Interviewer: Let's start with a tryptophan. The target is a DUF1579 domain-containing protein from Pseudomonadota, and the site has that large aromatic on a strand, with a proline in a nearby loop. The binder is a nanobody. Here are the starting sequences.
Target: MKLLGFLEGRWSGTAPDGSIFYEAYDRPDAFTLRSRRYKDARFAEETDGSVVSLKNGQITSTWGKYVWRATGVSDGFASFEPVNAPSAFAWRRIDADTVEVTQKWTDEKGLVQSYALELRRVR
Starting nanobody, our first template: QVQLVESGGGLVQAGGSLRLSCAASGFTLSDFTTAWYRQAPGKEREWVAAISSSDGTIKYADSVKGRFTISRDNAKNTVYLQMNSLKPEDTAVYYCYVFRYFAYWGQGTQVTVSA

Structure prediction before any mutation:
């Protein structure tokens, strides 16, 4: 879980529709990375969140009823396969203020598709 | 198996209407922001319309405002795009996708608008 420390802090990103979203990450303990999404740049009104946890040697991410299992964790990188969610995702540190989030899935024709966005740190 | 399948495309004359459907299986559409995206030949993909998971907020690209309507039927796990007053420049492959901070697209459905 220490290797996920690069995600800690406050971030903004741009959704595919051009809207701006806000997320904050913290580590309430050595086994947990918690994300919370916020309504706006004040980071005062939380809308939802997710939890990455280490339990029984397994790292999982949970958002509502959706669960992912980690497939790799290294310095500045973490990747997850879906258990019951529509896509796999990964975080990759680009620099101290920028993280790339990628998603991958297999479409109905069996082709691998991907999408990427950047989280920008909010100081 | 997780799937997102678009349907309802076809050939239509300018000024006509089409209704696209985006049906999900293996997950609940209303847990995600669902949106329509289009790509014309030789152009980059363009966002068209979205309906938010949290409060149902609807947004449209300026090029389609007043002509297109996005809606969601949670009982059918389906999102629709009603396209009215179609123009030749609306000709594209239309994709639905779901987004929270990750995206998942269907295979697309072709819409062709003849002059």
């Amino acid at each position: 879980m220490k290797l996920l420390g690069f995600l800690e802090g406050r971030w903004s990103g741009t959704a595919p529709d051009g809207s701006i979203f806000y997320e904050a990450y913290d580590r309430p303990d050595a086994f947990t990375l918690r994300s919370r999404r916020y309504k706006d740049a004040r980071f005062a009104e939380e809308t939802d969140g997710s939890v990455v946890s280490l339990k029984n040697g397994q790292i999982t991410s949970t958002w509502g009823k959706y669960v992912w299992r980690a497939t790799g964790v290294s310095d500045g990188f973490a990747s997850f396969e879906p258990v019951n969610a529509p896509s796999a995702f990964a975080w990759r540190r680009i620099d101290a203020d920028t993280v790339e989030v990628t998603q991958k899935w297999t479409d109905e024709k069996g082709l691998v598709q991907s999408y990427a966005l950047e989280l920008r740190r909010v100081r | 198996q997780v799937q997102l399948v678009e349907s309802g495309g076809g050939l239509v004359q300018a000024g006509g209407s089409l209704r696209l459907s985006c049906a999900a299986s293996g997950f609940t559409l209303s847990d995600f922001t669902t949106a329509w995206y289009r790509q014309a030949p030789g152009k980059e993909r363009e966002w068209v319309a979205a309906i938010s998971s949290s409060d149902g907020t609807i947004k449209y690209a300026d090029s389609v405002k007043g002509r297109f309507t996005i809606s969601r039927d949670n009982a059918k796990n389906t999102v629709y795009l009603q396209m009215n007053s179609l123009k030749p420049e609306d000709t594209a492959v239309y994709y639905c996708y779901v987004f929270r901070y990750f995206a998942y697209w269907g295979q697309g459905t072709q819409v062709t608008v003849s002059a």
What does the nanobody meet there?

Designer: The tryptophan is target W105, and the proline is target P86. Binder Y104, in CDR3, packs against both. Around them the target offers more aromatics, W63 and Y66, and a mix of charges: K65 and R37 are positive, D17, D48 and E108 negative. Binder F99 sits among target A15, P16, F21 and L117, while binder R100 pairs with target D48. Nothing here has been to the bench: the structures are computed, and each effect on binding is a model's forecast. Numbers simply count along each chain, not by an antibody scheme.

Interviewer: The first variant carries S53A and S54D, both in CDR2. What happens?

Designer: Together they are predicted to be harmless, so the template stays as it is. Neither serine has a lasting contact with the target. A53 finds none either, and D54 only grazes target T47. With so little touched before or after, a flat result is unsurprising.

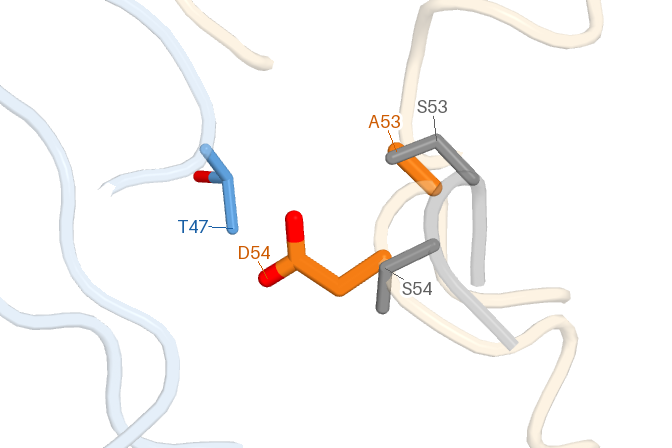
S53A and S54D in CDR2, old side chains gray and new ones orange, near target T47 in blue, with the old binder laid onto the new pose. Dashes in these pictures mark polar contacts in a single prediction; the description keeps to bonds found in a majority of the models.

Interviewer: Next, three substitutions at once: F32I in CDR1, with Y101E and Y104W in CDR3.

Designer: This set is predicted to be harmful, and the template is kept. In the template, F32 packs on target W63 and Y66, the Y101 backbone hydrogen-bonds to target Q103, and Y104 covers P86 and W105. The model doesn't settle on a reliable placement for the variant, so its new contacts can't be read. One possible factor is that F32I gives up an aromatic ring beside two target aromatics, but nothing separates the three.

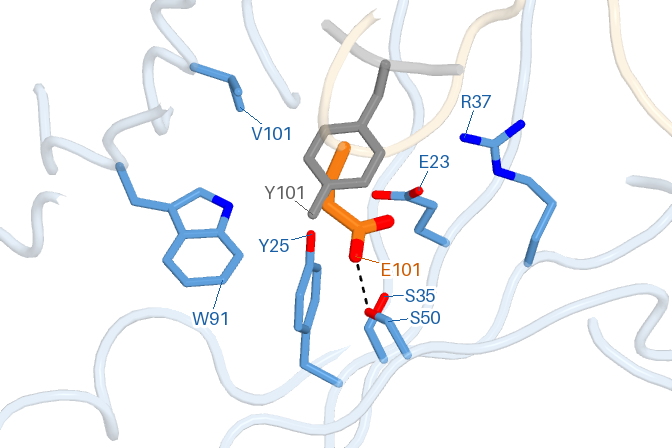
Y101E in CDR3, with target E23, Y25, S35, R37, S50, W91 and V101 drawn.

Interviewer: Now Y104S alone, swapping a big aromatic for a very small polar side chain beside W105.

Designer: It is predicted to be harmless, though it isn't adopted. S104 still touches target W105 but loses P86. That suggests the tyrosine ring contributes little to predicted binding here, despite its two contacts.

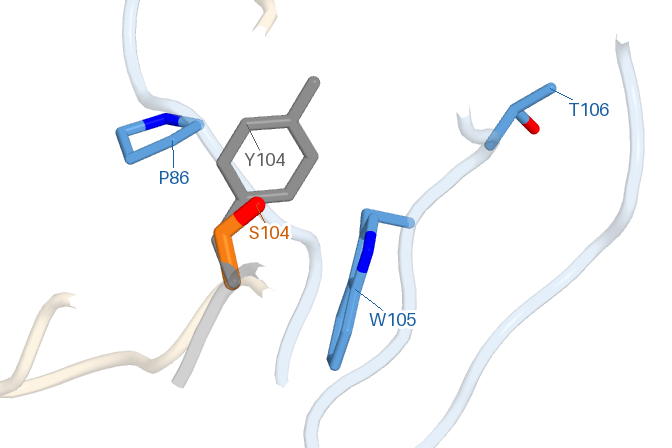
Y104S in CDR3, beside target P86, W105 and T106.

Interviewer: The next variant combines S54D with F99W and Y104R, the last two in CDR3.

Designer: The trio is predicted to be helpful, and all three substitutions go into the template. W99 keeps A15, P16 and F21 of the target and trades L117 for R37. R104 still packs on P86 and W105, and its side chain adds a hydrogen bond to the P86 backbone. D54 has no lasting contact. An arginine can pack and hydrogen-bond at once, which may be part of the gain, but the three were not tested apart in this background.

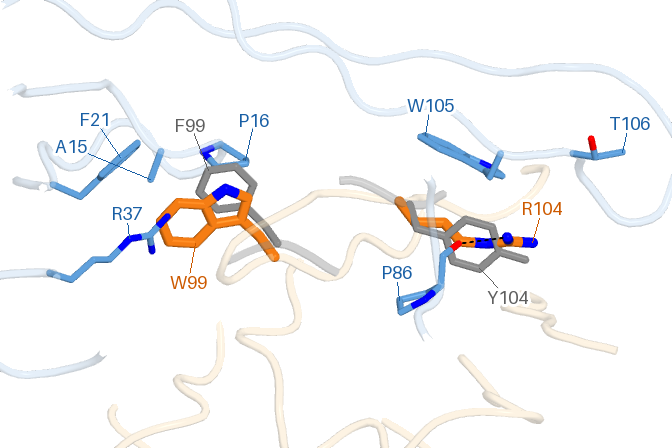
F99W and Y104R in CDR3, with target A15, P16, F21, R37, P86, W105 and T106.

Interviewer: From that template, W99Y and R100L, neighbors in CDR3. The second removes a positive charge.

Designer: The pair is predicted to be harmless, and the template is unchanged. Y99 keeps A15 and P16, loses F21 and R37, and gains a hydrogen bond to target D17. L100 loses the salt bridge with target D48, but its backbone still bonds to R37 and its side chain still packs on W63. The new polar contact may offset some of what is lost, or the two substitutions may pull in opposite directions.

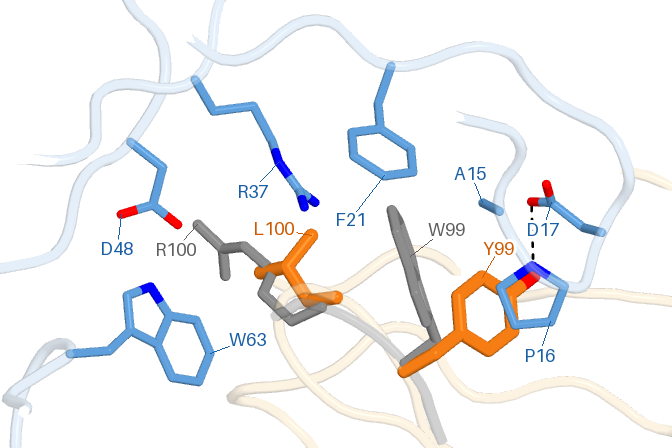
W99Y and R100L in CDR3, with target A15, P16, D17, F21, R37, D48 and W63.

Interviewer: Then D31F in CDR1 with F102L in CDR3: an acid becomes an aromatic, and an aromatic becomes a smaller aliphatic.

Designer: That variant is predicted to be severely harmful, and it is dropped. In the template, D31 forms a salt bridge with target K65 and a hydrogen bond with Y66, while F102 packs on W63, W68, A85 and P86. The variant's own pose is too uncertain to interpret. Phenylalanine cannot supply the negative charge that D31 offers K65, a likely part of the cost, though F102L may share the blame.

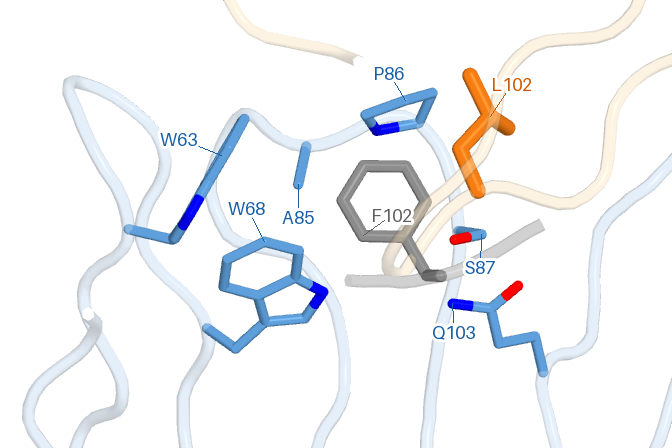
F102L in CDR3, with target W63, W68, A85, P86, S87 and Q103.

Interviewer: F32M comes alone, replacing a CDR1 aromatic with a flexible, unbranched side chain.

Designer: It is predicted to be strongly helpful, and M32 joins the template. The contacts don't say why. F32 packs on target W63, Y66 and P86, whereas M32 holds on to none of them, and binder Y97 loses its packing on P16 as well. Counting contacts would point the other way.

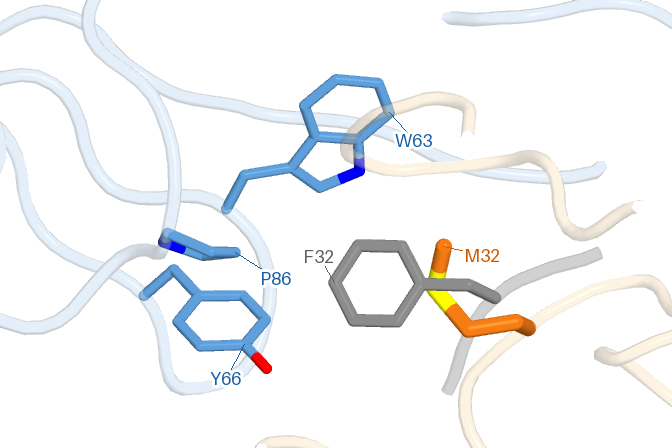
F32M in CDR1, with target W63, Y66 and P86.

Interviewer: L29V is also in CDR1, a modest trim of a greasy side chain.

Designer: Small as it looks, it is predicted to be severely harmful, and L29 stays. Neither leucine nor valine touches the target, so the interface offers no explanation. An effect on the loop's own packing is possible, but the contacts can't show it.

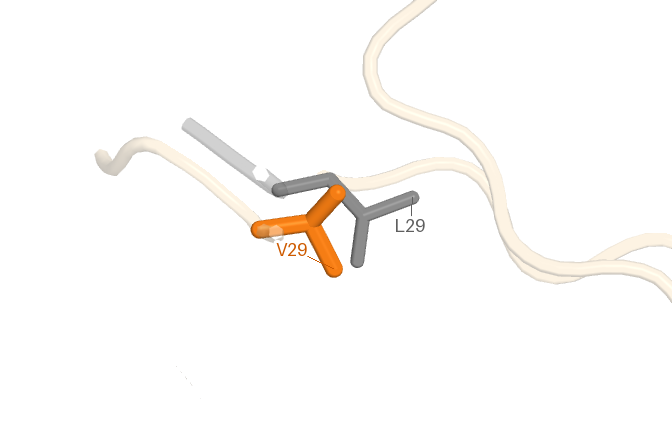
L29V in CDR1, with no target residue close enough to be drawn.

Interviewer: The same L29V returns with S52N in CDR2. Does the company change anything?

Designer: No, the pair is still predicted to be severely harmful, and the template stands. N52 does gain hydrogen bonds to target D17 and S19, where S52 touches nothing. Yet D31 loses its salt bridge with K65, and binder Y37, a framework residue, swaps its bond to D17 for one to the P16 backbone. Since L29V is as poorly rated alone, S52N evidently doesn't rescue it.

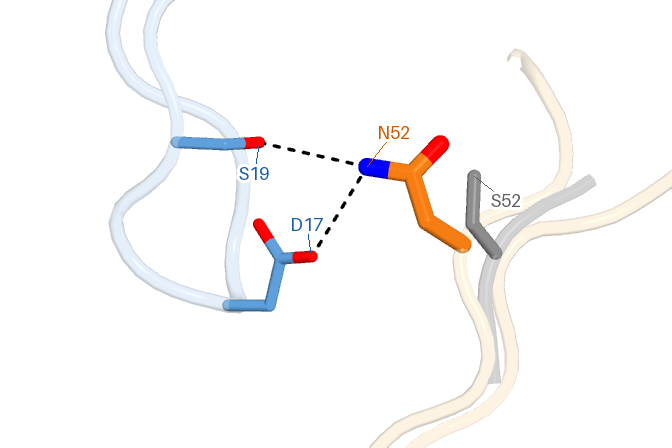
S52N in CDR2, near target D17 and S19, with the old binder laid onto the new pose.

Interviewer: Next, Y97R and R100K in CDR3. The second keeps its positive charge.

Designer: Together they are predicted to be severely harmful, and neither is kept. The template's Y97 packs on target D17, but R97 has no lasting contact. K100 leaves D48 for a salt bridge with target E108, and the R37 backbone bond disappears. The whole binder shifts, and the T28 and D31 links to K65 go too. Keeping the charge evidently isn't enough to keep this arrangement, though the two substitutions can't be separated.

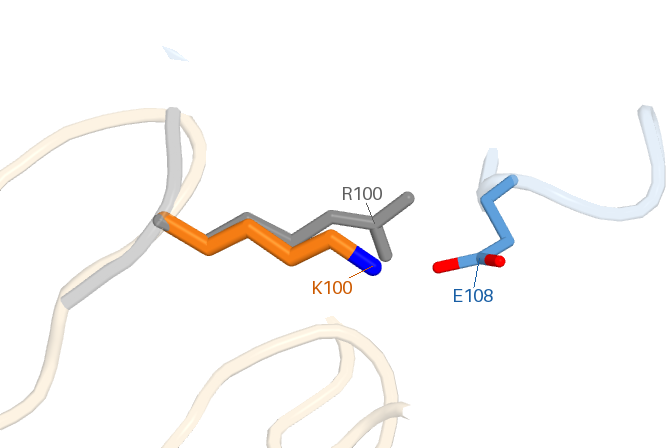
R100K in CDR3, near target E108, with the old binder laid onto the new pose.

Interviewer: T28V in CDR1 and F102H in CDR3: one loses a hydroxyl, the other becomes a more polar ring.

Designer: This pair is predicted to be severely harmful, so the template is untouched. T28 hydrogen-bonds to target K65; V28 has no side chain able to do so, and only its backbone bonds, to Y66. F102 packs on P86, while H102 moves to W68. The pose shifts, and Y37 and Y97 both lose D17. The missing hydroxyl may matter, but F102H could weigh as much.

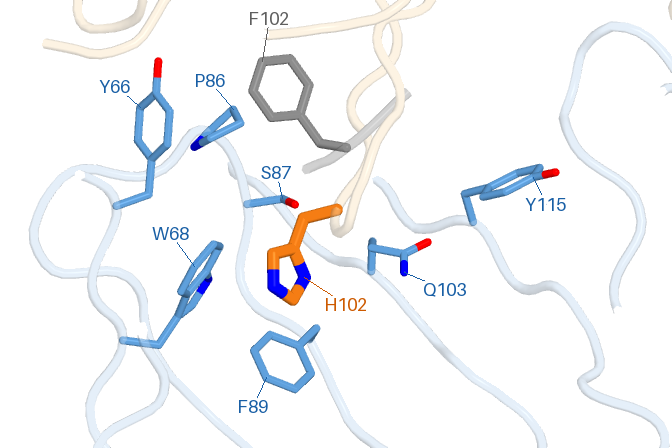
F102H in CDR3, with target Y66, W68, P86, S87, F89, Q103 and Y115.

Interviewer: Three more together: D31F in CDR1, with A103H and R104Y in CDR3.

Designer: They are predicted to be severely harmful, and none is carried forward. The template has D31 paired with K65, small A103 packed on P16 and Y115 with a backbone bond to Y115, and R104 bonded to S87 and the P86 backbone while packing on W105. No trustworthy pose emerges for the variant. Losing the acid opposite K65 is again a plausible factor, but only one of three.

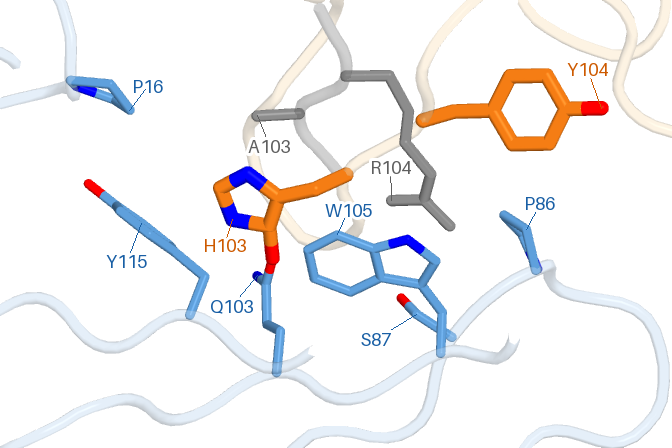
A103H and R104Y in CDR3, with target P16, P86, S87, Q103, W105 and Y115.

Interviewer: D54E is a single substitution in CDR2, with the same charge on a slightly longer side chain.

Designer: It is predicted to be severely harmful, so D54 remains. The contacts barely differ: both acids just brush target T47, and binder Q3 even gains a hydrogen bond to E108. Nothing there explains so large a drop. What can be said is that matching the charge isn't sufficient.

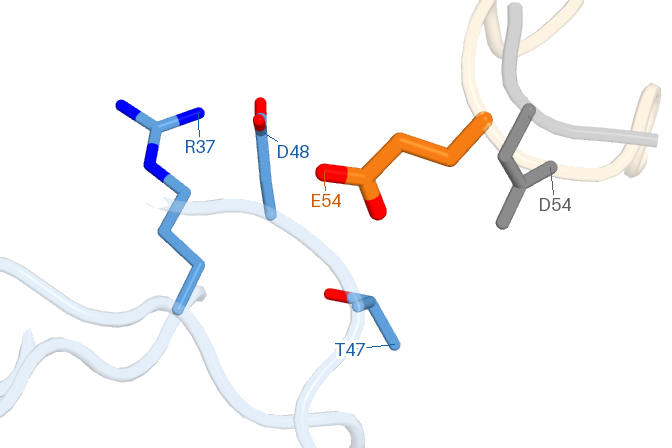
D54E in CDR2, with target R37, T47 and D48.

Interviewer: Y97I and F102Y, both in CDR3, come next.

Designer: The pair is predicted to be severely harmful and is set aside. I97 packs on target P16 instead of D17, and Y102 leaves P86 for W68 and F89. The pose shifts, with Y37 losing its bond to D17 and W99 its contact with L117. Isoleucine has no polar group to offer an acid such as D17, which may be part of the problem.

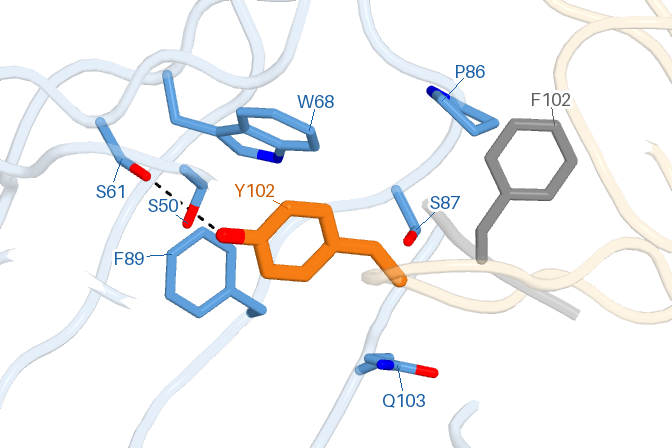
F102Y in CDR3, from the variant with Y97I, with target S50, S61, W68, P86, S87, F89 and Q103.

Interviewer: Now three CDR3 substitutions: Y97Q, R100S and R104K.

Designer: As a group they are predicted to be severely harmful, and the template holds. Q97 exchanges D17 for P16. S100 keeps the backbone bond to R37 but loses the salt bridge with D48, as an uncharged side chain must. K104 still packs on W105 without the bonds R104 makes to S87 and the P86 backbone. Several polar links vanish at once, and no single one can be held responsible.

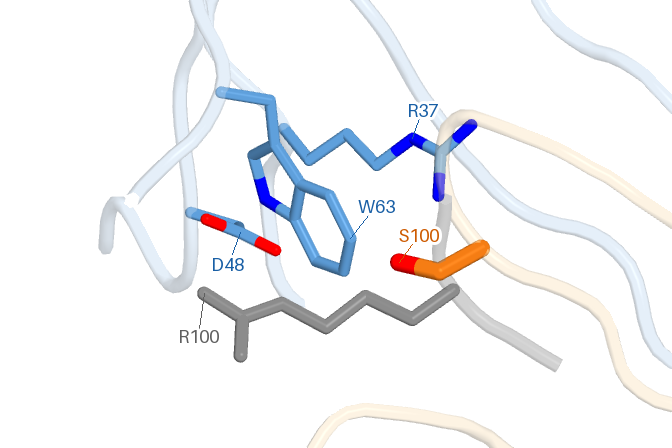
R100S in CDR3, with target R37, D48 and W63.

Interviewer: L29V appears once more, this time with T34N, also in CDR1.

Designer: This pair is predicted to be helpful, and both substitutions enter the template. None of the old or new side chains touches the target; the only change is that D54 now packs on T47. Because L29V alone is rated so poorly in the same template, T34N must make the difference in its presence. How it does so isn't visible in the contacts, and T34N by itself is untested.

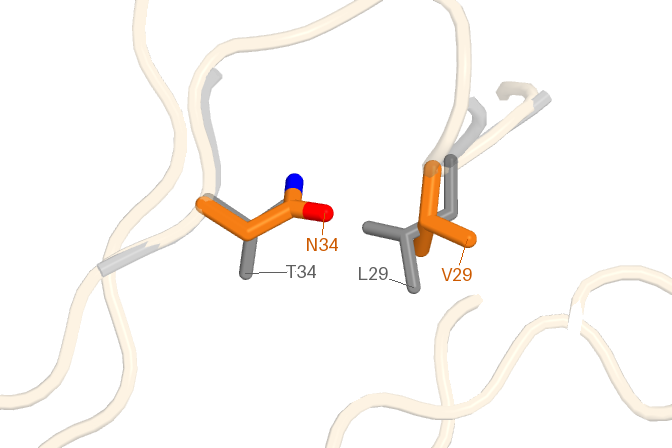
L29V and T34N in CDR1, with no target residue close enough to be drawn.

Interviewer: Y97F and F102Y, in CDR3, amount to removing one hydroxyl and adding another.

Designer: The exchange is predicted to be severely harmful, and it isn't kept. Y97 hydrogen-bonds to the D17 backbone, which F97 cannot do; F97 packs on P16 and Y115 instead. Y102 actually gains contacts, reaching W63, W68 and a hydrogen bond to Y66. But the pose shifts, and the D31 link to K65 and the Y37 bond to D17 are lost. The missing Y97 hydroxyl is a reasonable suspect, not a proven one.

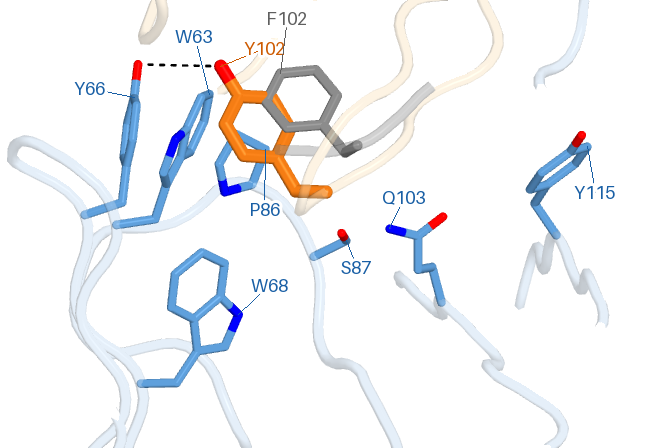
F102Y in CDR3, from the variant with Y97F, with target W63, Y66, W68, P86, S87, Q103 and Y115.

Interviewer: And W99F with A103T, again in CDR3?

Designer: These are predicted to be harmful, clearly though not drastically, and the template is retained. F99 keeps A15, P16, F21 and L117 but loses R37, perhaps because its ring system is smaller. T103 bonds to Q103 instead of Y115 and gives up P16. Elsewhere, T28 loses K65 and Y37 loses its bond to D17.

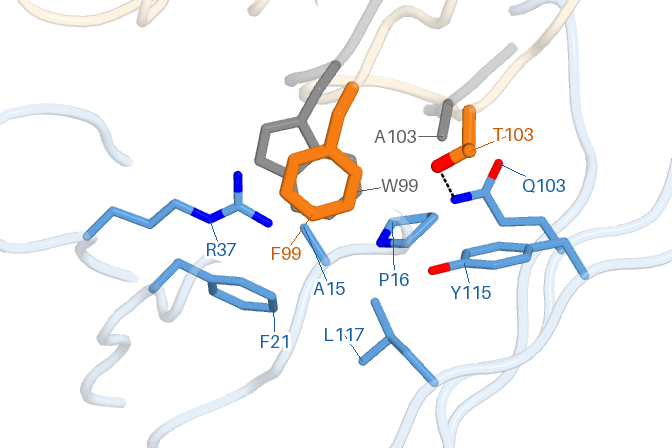
W99F and A103T in CDR3, with target A15, P16, F21, R37, Q103, Y115 and L117.

Interviewer: So which design finishes on top?

Designer: The template from the L29V and T34N variant. Relative to the start it carries L29V, F32M, T34N, S54D, F99W and Y104R, and it is predicted to bind far better than the starting nanobody.
Final nanobody: QVQLVESGGGLVQAGGSLRLSCAASGFTVSDMTNAWYRQAPGKEREWVAAISSDDGTIKYADSVKGRFTISRDNAKNTVYLQMNSLKPEDTAVYYCYVWRYFARWGQGTQVTVSA

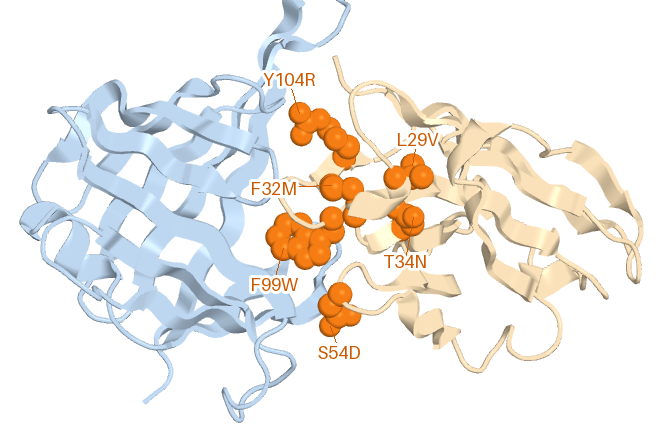
The whole final complex, with the target in pale blue, the binder in pale orange, and the side chains that differ from the start as orange spheres.

Interviewer: What does this target want from a binder?

Designer: The predictions favor a CDR3 that mixes aromatics with well-placed polar groups. At 99, a large aromatic suits the pocket of A15, P16, F21, R37 and L117; tryptophan is in the best design, and tyrosine is tolerated alongside R100L. At 97, keep tyrosine, which reaches D17: arginine, isoleucine, glutamine and phenylalanine all sit in harmful variants, though never alone. Phenylalanine at 102 has the same kind of record against leucine, histidine and tyrosine.

Position 104 is more forgiving. Serine matches tyrosine in the starting design, while arginine belongs to the best one, meeting P86, S87 and W105. At 100, arginine pairs with D48, yet leucine is tolerated beside W99Y, so that salt bridge may not be essential. Small alanine at 103 is the safe choice, as histidine and threonine appear only in harmful company.

In CDR1, the predictions favor an acid at 31 and threonine at 28, both facing K65, and methionine over phenylalanine at 32. In CDR2, they favor aspartate over glutamate at 54. Avoid L29V without T34N, and be wary of changes that pull Y37 and Y97 away from D17. Finally, don't judge by contacts alone: F32M loses them and is predicted to help, while S52N gains them without rescuing its variant.